An arginine projects from a helix of the target, the L,D-transpeptidase catalytic domain protein of Prevotella lacticifex, and a 76-residue minibinder rests isoleucine and phenylalanine side chains against it. Every structure and binding outcome here is a computed estimate, and none has been measured.

Target sequence: MKSVQQFAQKFGYNDDYYIICDFGCRSGLKRFYVYDLNDKERIMASYCMHGSGSGSTETRPQFSNKLGSNASSLGLYALTGIGSRSLRFSIRLQGLDRTNSNAHARGILIHSAGVVSRFNGENKYLPIDGRLSQGCFAIDYITLLRLMAMYKLHGRHKRILLWACYKS

Starting binder: MSREERIREGRRLAPILERFLRELGELSERQIRDLFSIVDFFVERGLLAPRAQLANVAALYDEDIYRRFRELLDRQ

Predicted starting complex, target first:
């Protein structure tokens, strides 16, 4: 967190809020979360589905930046806007590292999924019930709406950072 | 404006926005309830600033709602 806040300050990114998605946590834990960097407090948390090319919800995910892989990509992202041509309730992302440099070309977004929104932590893993993401961060619907609101209120001038990592 | 003052102002404005949205009739009951779980989240944390920023949350569904609510507040 200190190193991310210092990076944000140095390069003109948002230094009030920061998003972490730790794919080292099993899919049945809330592994997508938002920190308030001033209060040093987690203010939002969600389950997060990974890309279908990364493997099932019950395995350790594999990562890829390759077009067509449908895999999640590790690295730093910046939130760049709300909505895409095909999905109004979504947040657009730019990849900032070599490991996720194709994020824009791949159409990687934060969006919601019904299976994630219905999940209450009752199982060790998120269920696979049809369509996995193609590498996007699929979270619960209410957290998505809160994050979209946070973007409109606090993220338009200094872009909020998201770190997709594998630390647990 | 202090965080405490922002919380008080947000608590004052939230029911005004809710009445406005219900009278407008353009959002479903489910959409209004989901929206107000978000509004309450931001109000109680003092994350809303001038009174017009509350309308930005409502505008998640329709940008025109922002303009119309701003006009309502300006007439107050």
């Amino acid at each position: 967190m200190k190193s991310v806040q210092q990076f944000a300050q140095k390069f003109g990114y948002n230094d009030d809020y920061y998003i972490i998605c730790d794919f080292g946590c099993r899919s049945g834990l809330k592994r997508f979360y938002v920190y308030d960097l001033n209060d040093k407090e987690r203010i939002m948390a969600s389950y997060c589905m990974h890309g279908s090319g990364s493997g099932s919800t019950e395995t350790r995910p594999q990562f890829s930046n390759k077009l067509g892989s449908n895999a999640s990509s590790l690295g730093l992202y910046a939130l760049t806007g709300i909505g895409s041509r095909s999905l109004r309730f979504s947040i657009r992302l730019q990849g900032l590292d070599r490991t996720n440099s194709n994020a824009h070309a791949r159409g990687i977004l934060i969006h919601s999924a019904g299976v994630v929104s219905r999940f209450n932590g009752e199982n060790k893993y998120l269920p696979i019930d049809g369509r996995l993401s193609q590498g996007c961060f699929a979270i619960d619907y209410i957290t998505l709406l809160r994050l979209m609101a946070m973007y409109k209120l606090h993220g338009r001038h200094k872009r909020i950072l998201l770190w997709a990592c594998y630390k647990s | 404006m202090s965080r405490e003052e922002r919380i008080r102002e947000g608590r004052r404005l939230a029911p005004i926005l809710e009445r406005f949205l219900r009278e407008l009739g353009e959002l479903s009951e489910r959409q209004i309830r989901d929206l107000f779980s978000i509004v309450d989240f931001f109000v109680e944390r003092g994350l809303l600033a001038p009174r017009a920023q509350l309308a930005n949350v409502a505008a998640l569904y329709d940008e025109d709602i922002y303009r119309r609510f701003r006009e309502l507040l300006d007439r107050q």

All mutations are in the binder, and each mutant is built on and compared with the running best, initially this starting design.

We begin with glutamine in place of Ile38, which packs from the binder's second helix against the target's Leu145 and Arg146. Is this bad news for predicted binding?

Result: Yes, very bad news. No reliable bound arrangement emerges. A long, polar amide probably suits this greasy contact poorly.

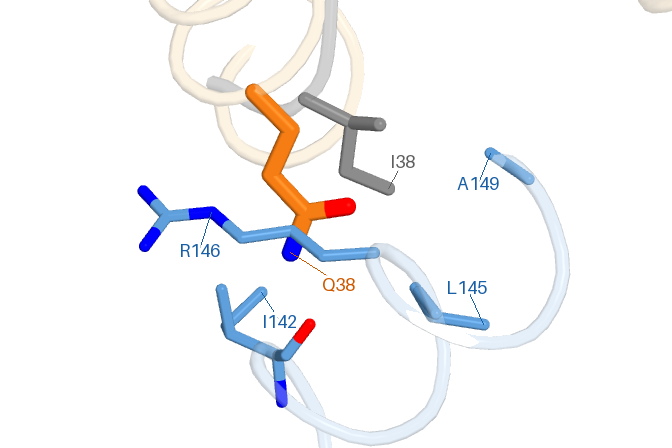
Glutamine in place of Ile38, overlaid on the earlier pose near Leu145 and Arg146, with the old side chain gray, the new orange and target residues blue. Throughout, dashed lines are the polar contacts of just the one model drawn; only those that persist from model to model count as bonds in the text.

Now take threonine in place of that same Ile38, plus arginine in place of Asp40, which has no stable target contact. Is this mutant predicted to be a poorer binder?

Result: No, a better one, and it becomes the running best. Thr38 touches the target's Arg146 but not Leu145, and Arg40 makes no lasting contact. The binder's Ser37 now hydrogen-bonds to Arg146, while its Asp34 and Tyr61 reach the target's Tyr141. Threonine, branched like isoleucine but smaller, may let the helix settle, though either mutation could be responsible.

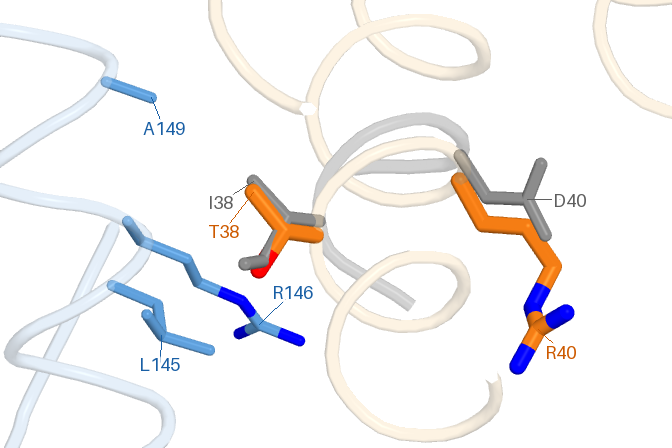
Threonine in place of Ile38 and arginine in place of Asp40, with target Leu145, Arg146 and Ala149.

The binder's Asp34 packs against the target's Tyr141 and Ile142, and its loop residue Tyr61 touches the target's Arg88, Phe89 and Tyr141. Is modelled binding impaired by glutamate in place of Asp34 with phenylalanine in place of Tyr61?

Result: Yes, impaired. Glu34 trades Tyr141 for a salt bridge to the target's Arg146, and Phe61 retains only the backbone hydrogen bond to Arg88. Losing the aromatic partners may outweigh the new bridge.

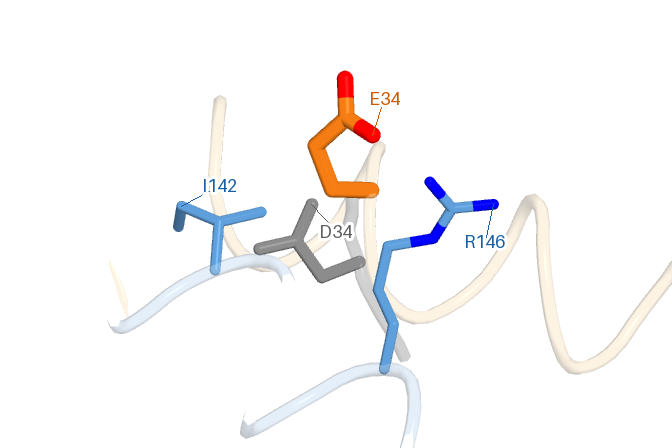
Glutamate in place of Asp34 near target Ile142 and Arg146, with the old binder overlaid on the new pose.

On the binder's third helix, Asn56 leans against the target's Lys152. Does glutamate in place of Asn56 make the binder less effective in the prediction?

Result: No, far more effective, and this is the new running best. Glu56 forms salt bridges with the target's Lys152 and Arg156 and packs against Leu153. It likely supplies the reach and negative charge this basic patch favors.

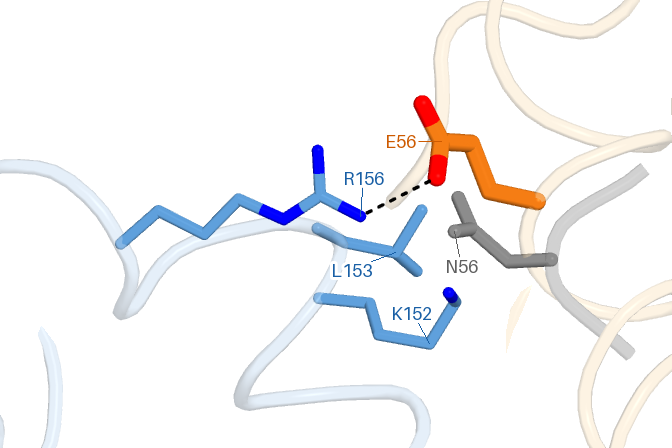
Glutamate in place of Asn56, with target Lys152, Leu153 and Arg156.

Consider asparagine in place of the salt-bridging Glu56, with tyrosine in place of Leu60, a loop residue touching the target's Met148. Does predicted binding go up, go down or stay flat?

Result: Sharply down, with no trustworthy docking. Asparagine gives up the charge, and tyrosine may add crowding, but their effects cannot be separated here.

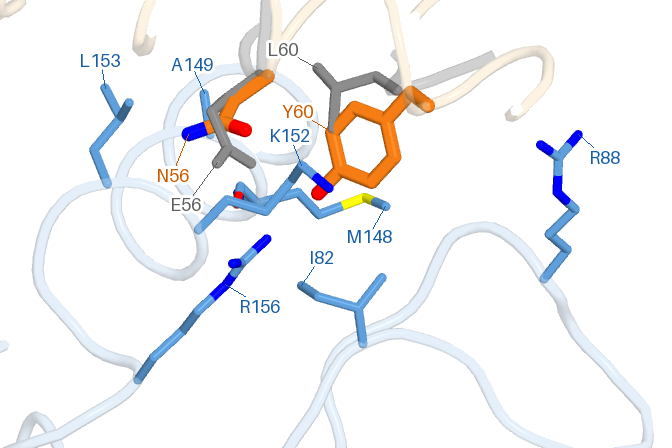
Asparagine in place of Glu56 and tyrosine in place of Leu60, overlaid on the earlier pose near target Met148, Lys152 and Arg156.

The binder's Phe42 nestles among the target's Arg146, Ala149, Met150 and Leu153, and its Leu47 makes a backbone hydrogen bond with the target's His154. With histidine in place of Phe42 and glutamine in place of Leu47, should we expect to keep, gain or lose binding?

Result: Likely to lose it, heavily. The binder finds no convincing position. Both mutations make hydrophobic residues polar, and histidine seems ill suited to so oily a pocket, though neither is tested alone.

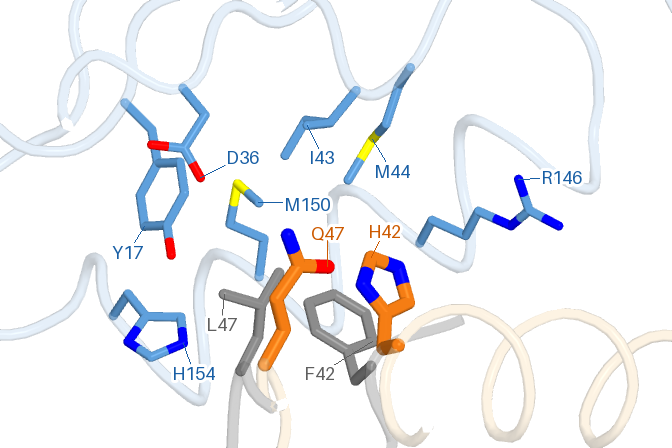
Histidine in place of Phe42 and glutamine in place of Leu47, overlaid on the earlier pose near target Arg146, Met150 and His154.

Glu56 both pairs with the target's Lys152 and Arg156 and packs on Leu153. Is phenylalanine in place of Glu56 bad news for computed binding?

Result: Yes, very bad news, and the placement becomes uncertain. A bulky, neutral ring cannot form salt bridges, which suggests that packing alone is insufficient here.

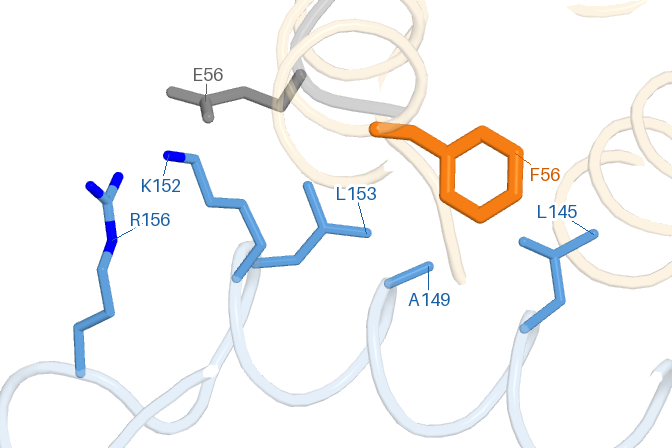
Phenylalanine in place of Glu56, with target Lys152, Leu153 and Arg156.

The binder's loop residue Asp62 only grazes the target's Arg88. Does serine in place of Asp62 give a poorer predicted binder?

Result: No, a roughly equivalent one, and the running best stands. Serine also just brushes Arg88, so the charge apparently contributes little.

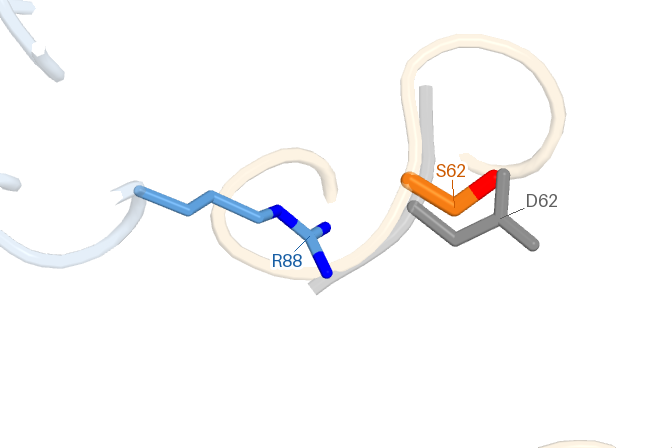
Serine in place of Asp62, with target Arg88.

Asp64, on the binder's fourth helix, has no persistent contact with the target. Is predicted binding impaired by serine in place of Asp64?

Result: Not at all; it is enhanced, giving a new running best. Ser64 also stays clear, but the binder's Leu60 now packs on the target's Ala149, and its Tyr61 on the target's Leu145. The effect looks indirect, perhaps a reseating of the preceding loop.

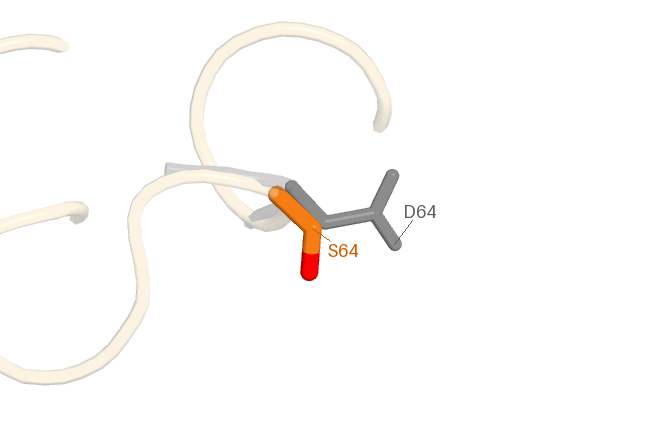
Serine in place of Asp64, with no target residue near enough to draw.

Next comes glutamate in place of Asp34, which rests on the target's Tyr141 and Ile142, with glycine in place of Ala59, a third-helix residue without steady target contact. Is the modelled binder less effective?

Result: Yes, less effective. Glu34 keeps the same partners and Gly59 skims the target's Lys152. However, the binder's Glu56 loses its bridge to Lys152, and its Tyr61 leaves the target's Leu145. Glycine may loosen the helix, though glutamate could share the blame.

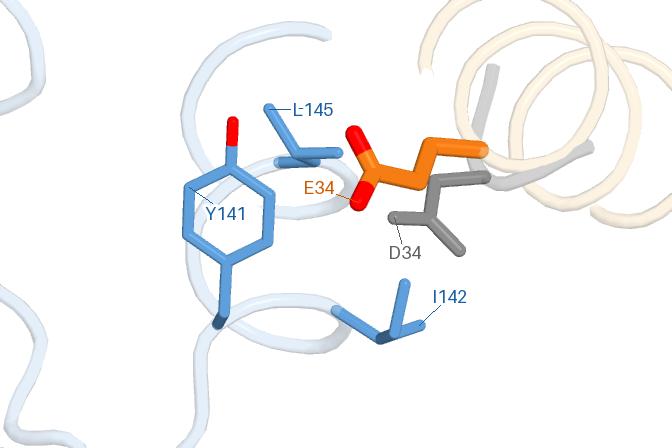
Glutamate in place of Asp34, with target Tyr141, Ile142 and Leu145.

The binder's Leu60 now lies against the target's Met148 and Ala149. Up, down or flat: what does valine in place of Leu60 do to predicted binding?

Result: Down. Val60 keeps those partners and adds the target's Leu145 and Lys152, while the binder's Glu56 slips off the target's Leu153. Branching near the backbone may shift the loop, so extra neighbors need not mean a better fit.

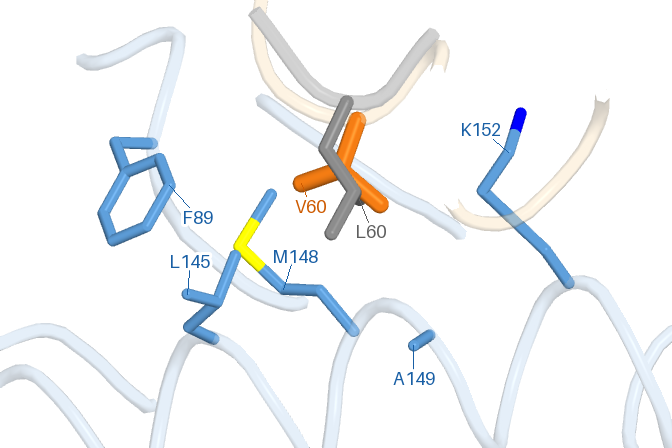
Valine in place of Leu60, with target Leu145, Met148, Ala149 and Lys152.

Suppose we put serine in place of Thr38, which touches the target's Arg146, and phenylalanine in place of Leu60, beside the target's Met148 and Ala149. Is this mutant expected to keep, gain or lose binding?

Result: Likely to lose a great deal, as no dependable complex forms. Serine lacks threonine's methyl group and phenylalanine may be too large; either could explain it.

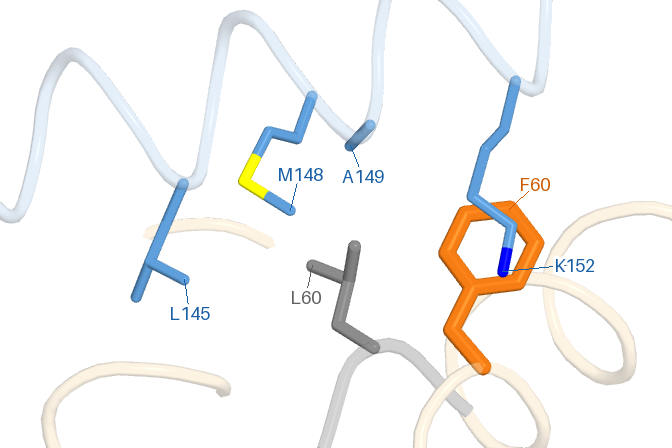
Phenylalanine in place of Leu60, overlaid on the earlier pose near target Leu145, Met148, Ala149 and Lys152.

Return to the binder's Phe42, amid the target's Arg146, Ala149, Met150 and Leu153. Is leucine in place of Phe42 bad news for modelled binding?

Result: Yes, bad news. Leu42 reaches only Met150, and the binder's Gln53 loses a hydrogen bond to the backbone of Leu153. The pocket seems to need the ring's breadth as well as its hydrophobicity.

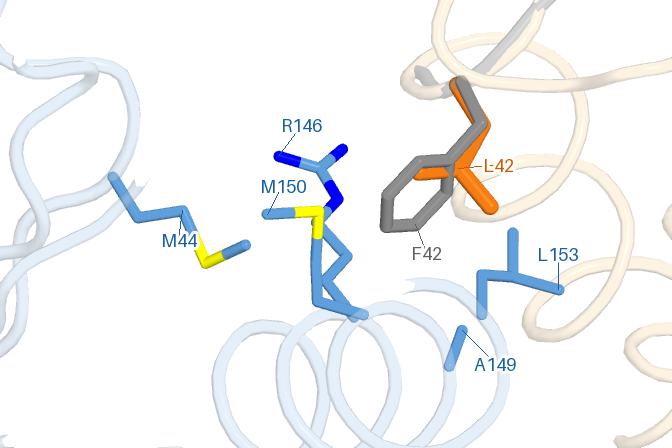
Leucine in place of Phe42, with target Arg146, Ala149, Met150 and Leu153.

The binder's Tyr61 packs on the target's Phe89 and Leu145, hydrogen-bonds to Tyr141 and makes a backbone hydrogen bond with Arg88. Does histidine in place of Tyr61 give a poorer predicted binder?

Result: Yes, a poorer binder. His61 holds Arg88 and Phe89 but misses Tyr141 and Leu145, and the binder's Glu56 and Leu60 lose some packing. The smaller ring probably cannot span the site.

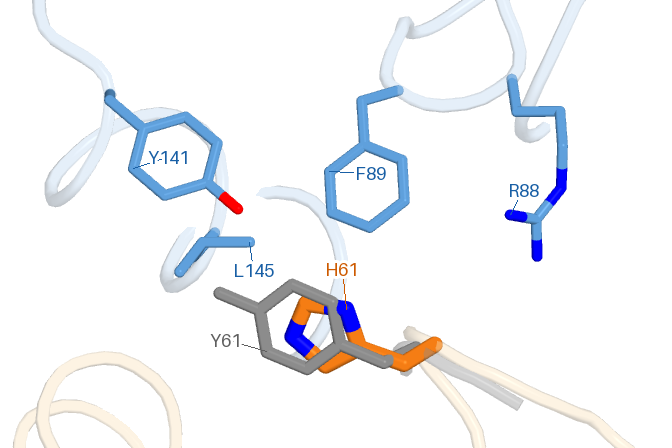
Histidine in place of Tyr61, with target Arg88, Phe89, Tyr141 and Leu145.

Gln53, on the binder's third helix, packs against the target's Leu153 and hydrogen-bonds to its backbone. Is computed binding impaired by alanine in place of Gln53?

Result: Yes, impaired. Ala53 scarcely reaches Leu153, and the loss of glutamine's length and amide is the likely cause.

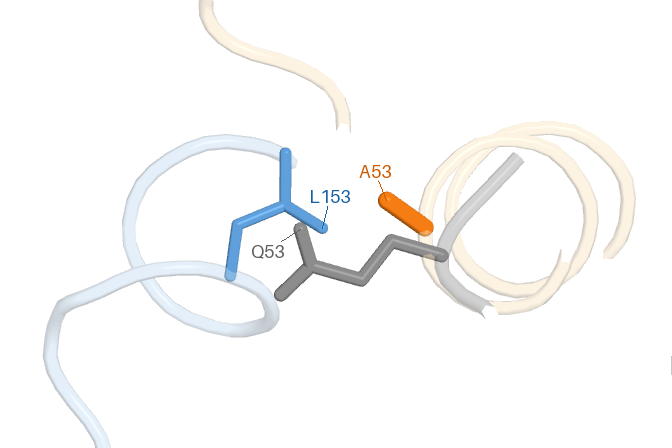
Alanine in place of Gln53, with target Leu153.

Take asparagine in place of Glu56, partner of the target's Lys152, Leu153 and Arg156, with isoleucine in place of Leu60, which touches the target's Met148 and Ala149. Is the binder predicted to be less effective?

Result: Yes, less effective. Asn56 merely packs on Lys152, while Ile60 exchanges Met148 for the target's Leu145 and Lys152. The missing salt bridges plausibly matter, and isoleucine, branched like valine, may also fit awkwardly.

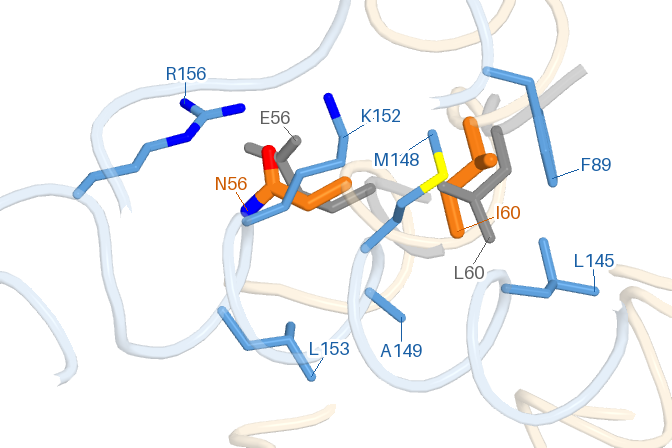
Asparagine in place of Glu56 and isoleucine in place of Leu60, with target Leu145, Met148, Lys152 and Arg156.

The binder's Asp34 sits against the target's Tyr141 and Ile142, and its Glu63 forms a salt bridge with the target's Lys152. With serine in place of Asp34 and methionine in place of Glu63, is predicted binding up, down or flat?

Result: Far down. Both new side chains make only glancing contact, and the binder's Glu56 comes off the target's Leu153. Lost packing and lost charge may both contribute.

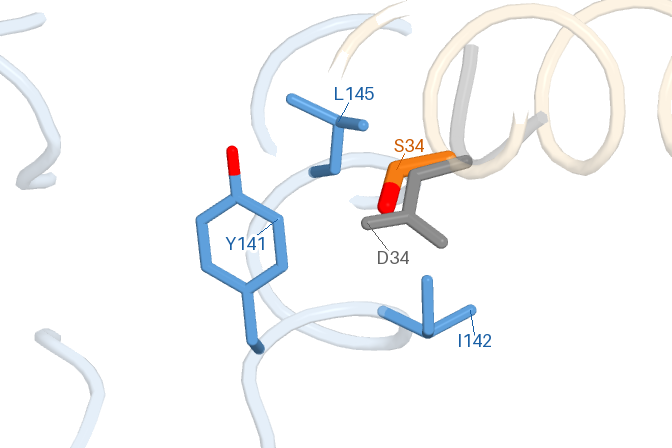
Serine in place of Asp34, with target Tyr141, Ile142 and Leu145.

The overall best carries threonine in place of Ile38, arginine in place of Asp40, glutamate in place of Asn56 and serine in place of Asp64. It has a confidently modelled interface and is predicted to bind far better than the starting design.

Final binder: MSREERIREGRRLAPILERFLRELGELSERQIRDLFSTVRFFVERGLLAPRAQLAEVAALYDESIYRRFRELLDRQ

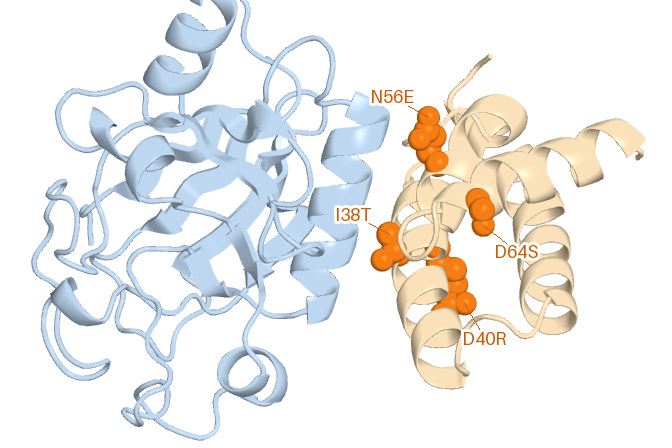
The final complex, with the target pale blue, the binder pale orange and the side chains that differ from the start as orange spheres.

What does this target want? The predictions favor hydrophobic cover for its helix, with acidic residues at the basic rim. On the binder, that means phenylalanine at 42 for the pocket around the target's Met150, leucine at 60 over Met148 and Ala149, and tyrosine at 61 between Phe89 and Tyr141. They favor glutamate at 56 facing the target's Lys152 and Arg156, and glutamine at 53 for the backbone of Leu153.

A compact, branched residue at binder position 38, aspartate at 34 and glutamate at 63 also look useful, although that evidence comes mostly from paired mutations. Serine at 64 appears to help indirectly, and 62 tolerates losing its charge. The predictions argue against a long polar residue at 38, smaller side chains at 42, 53 or 61, a neutral residue at 56, and valine, or probably isoleucine or an aromatic ring, at 60.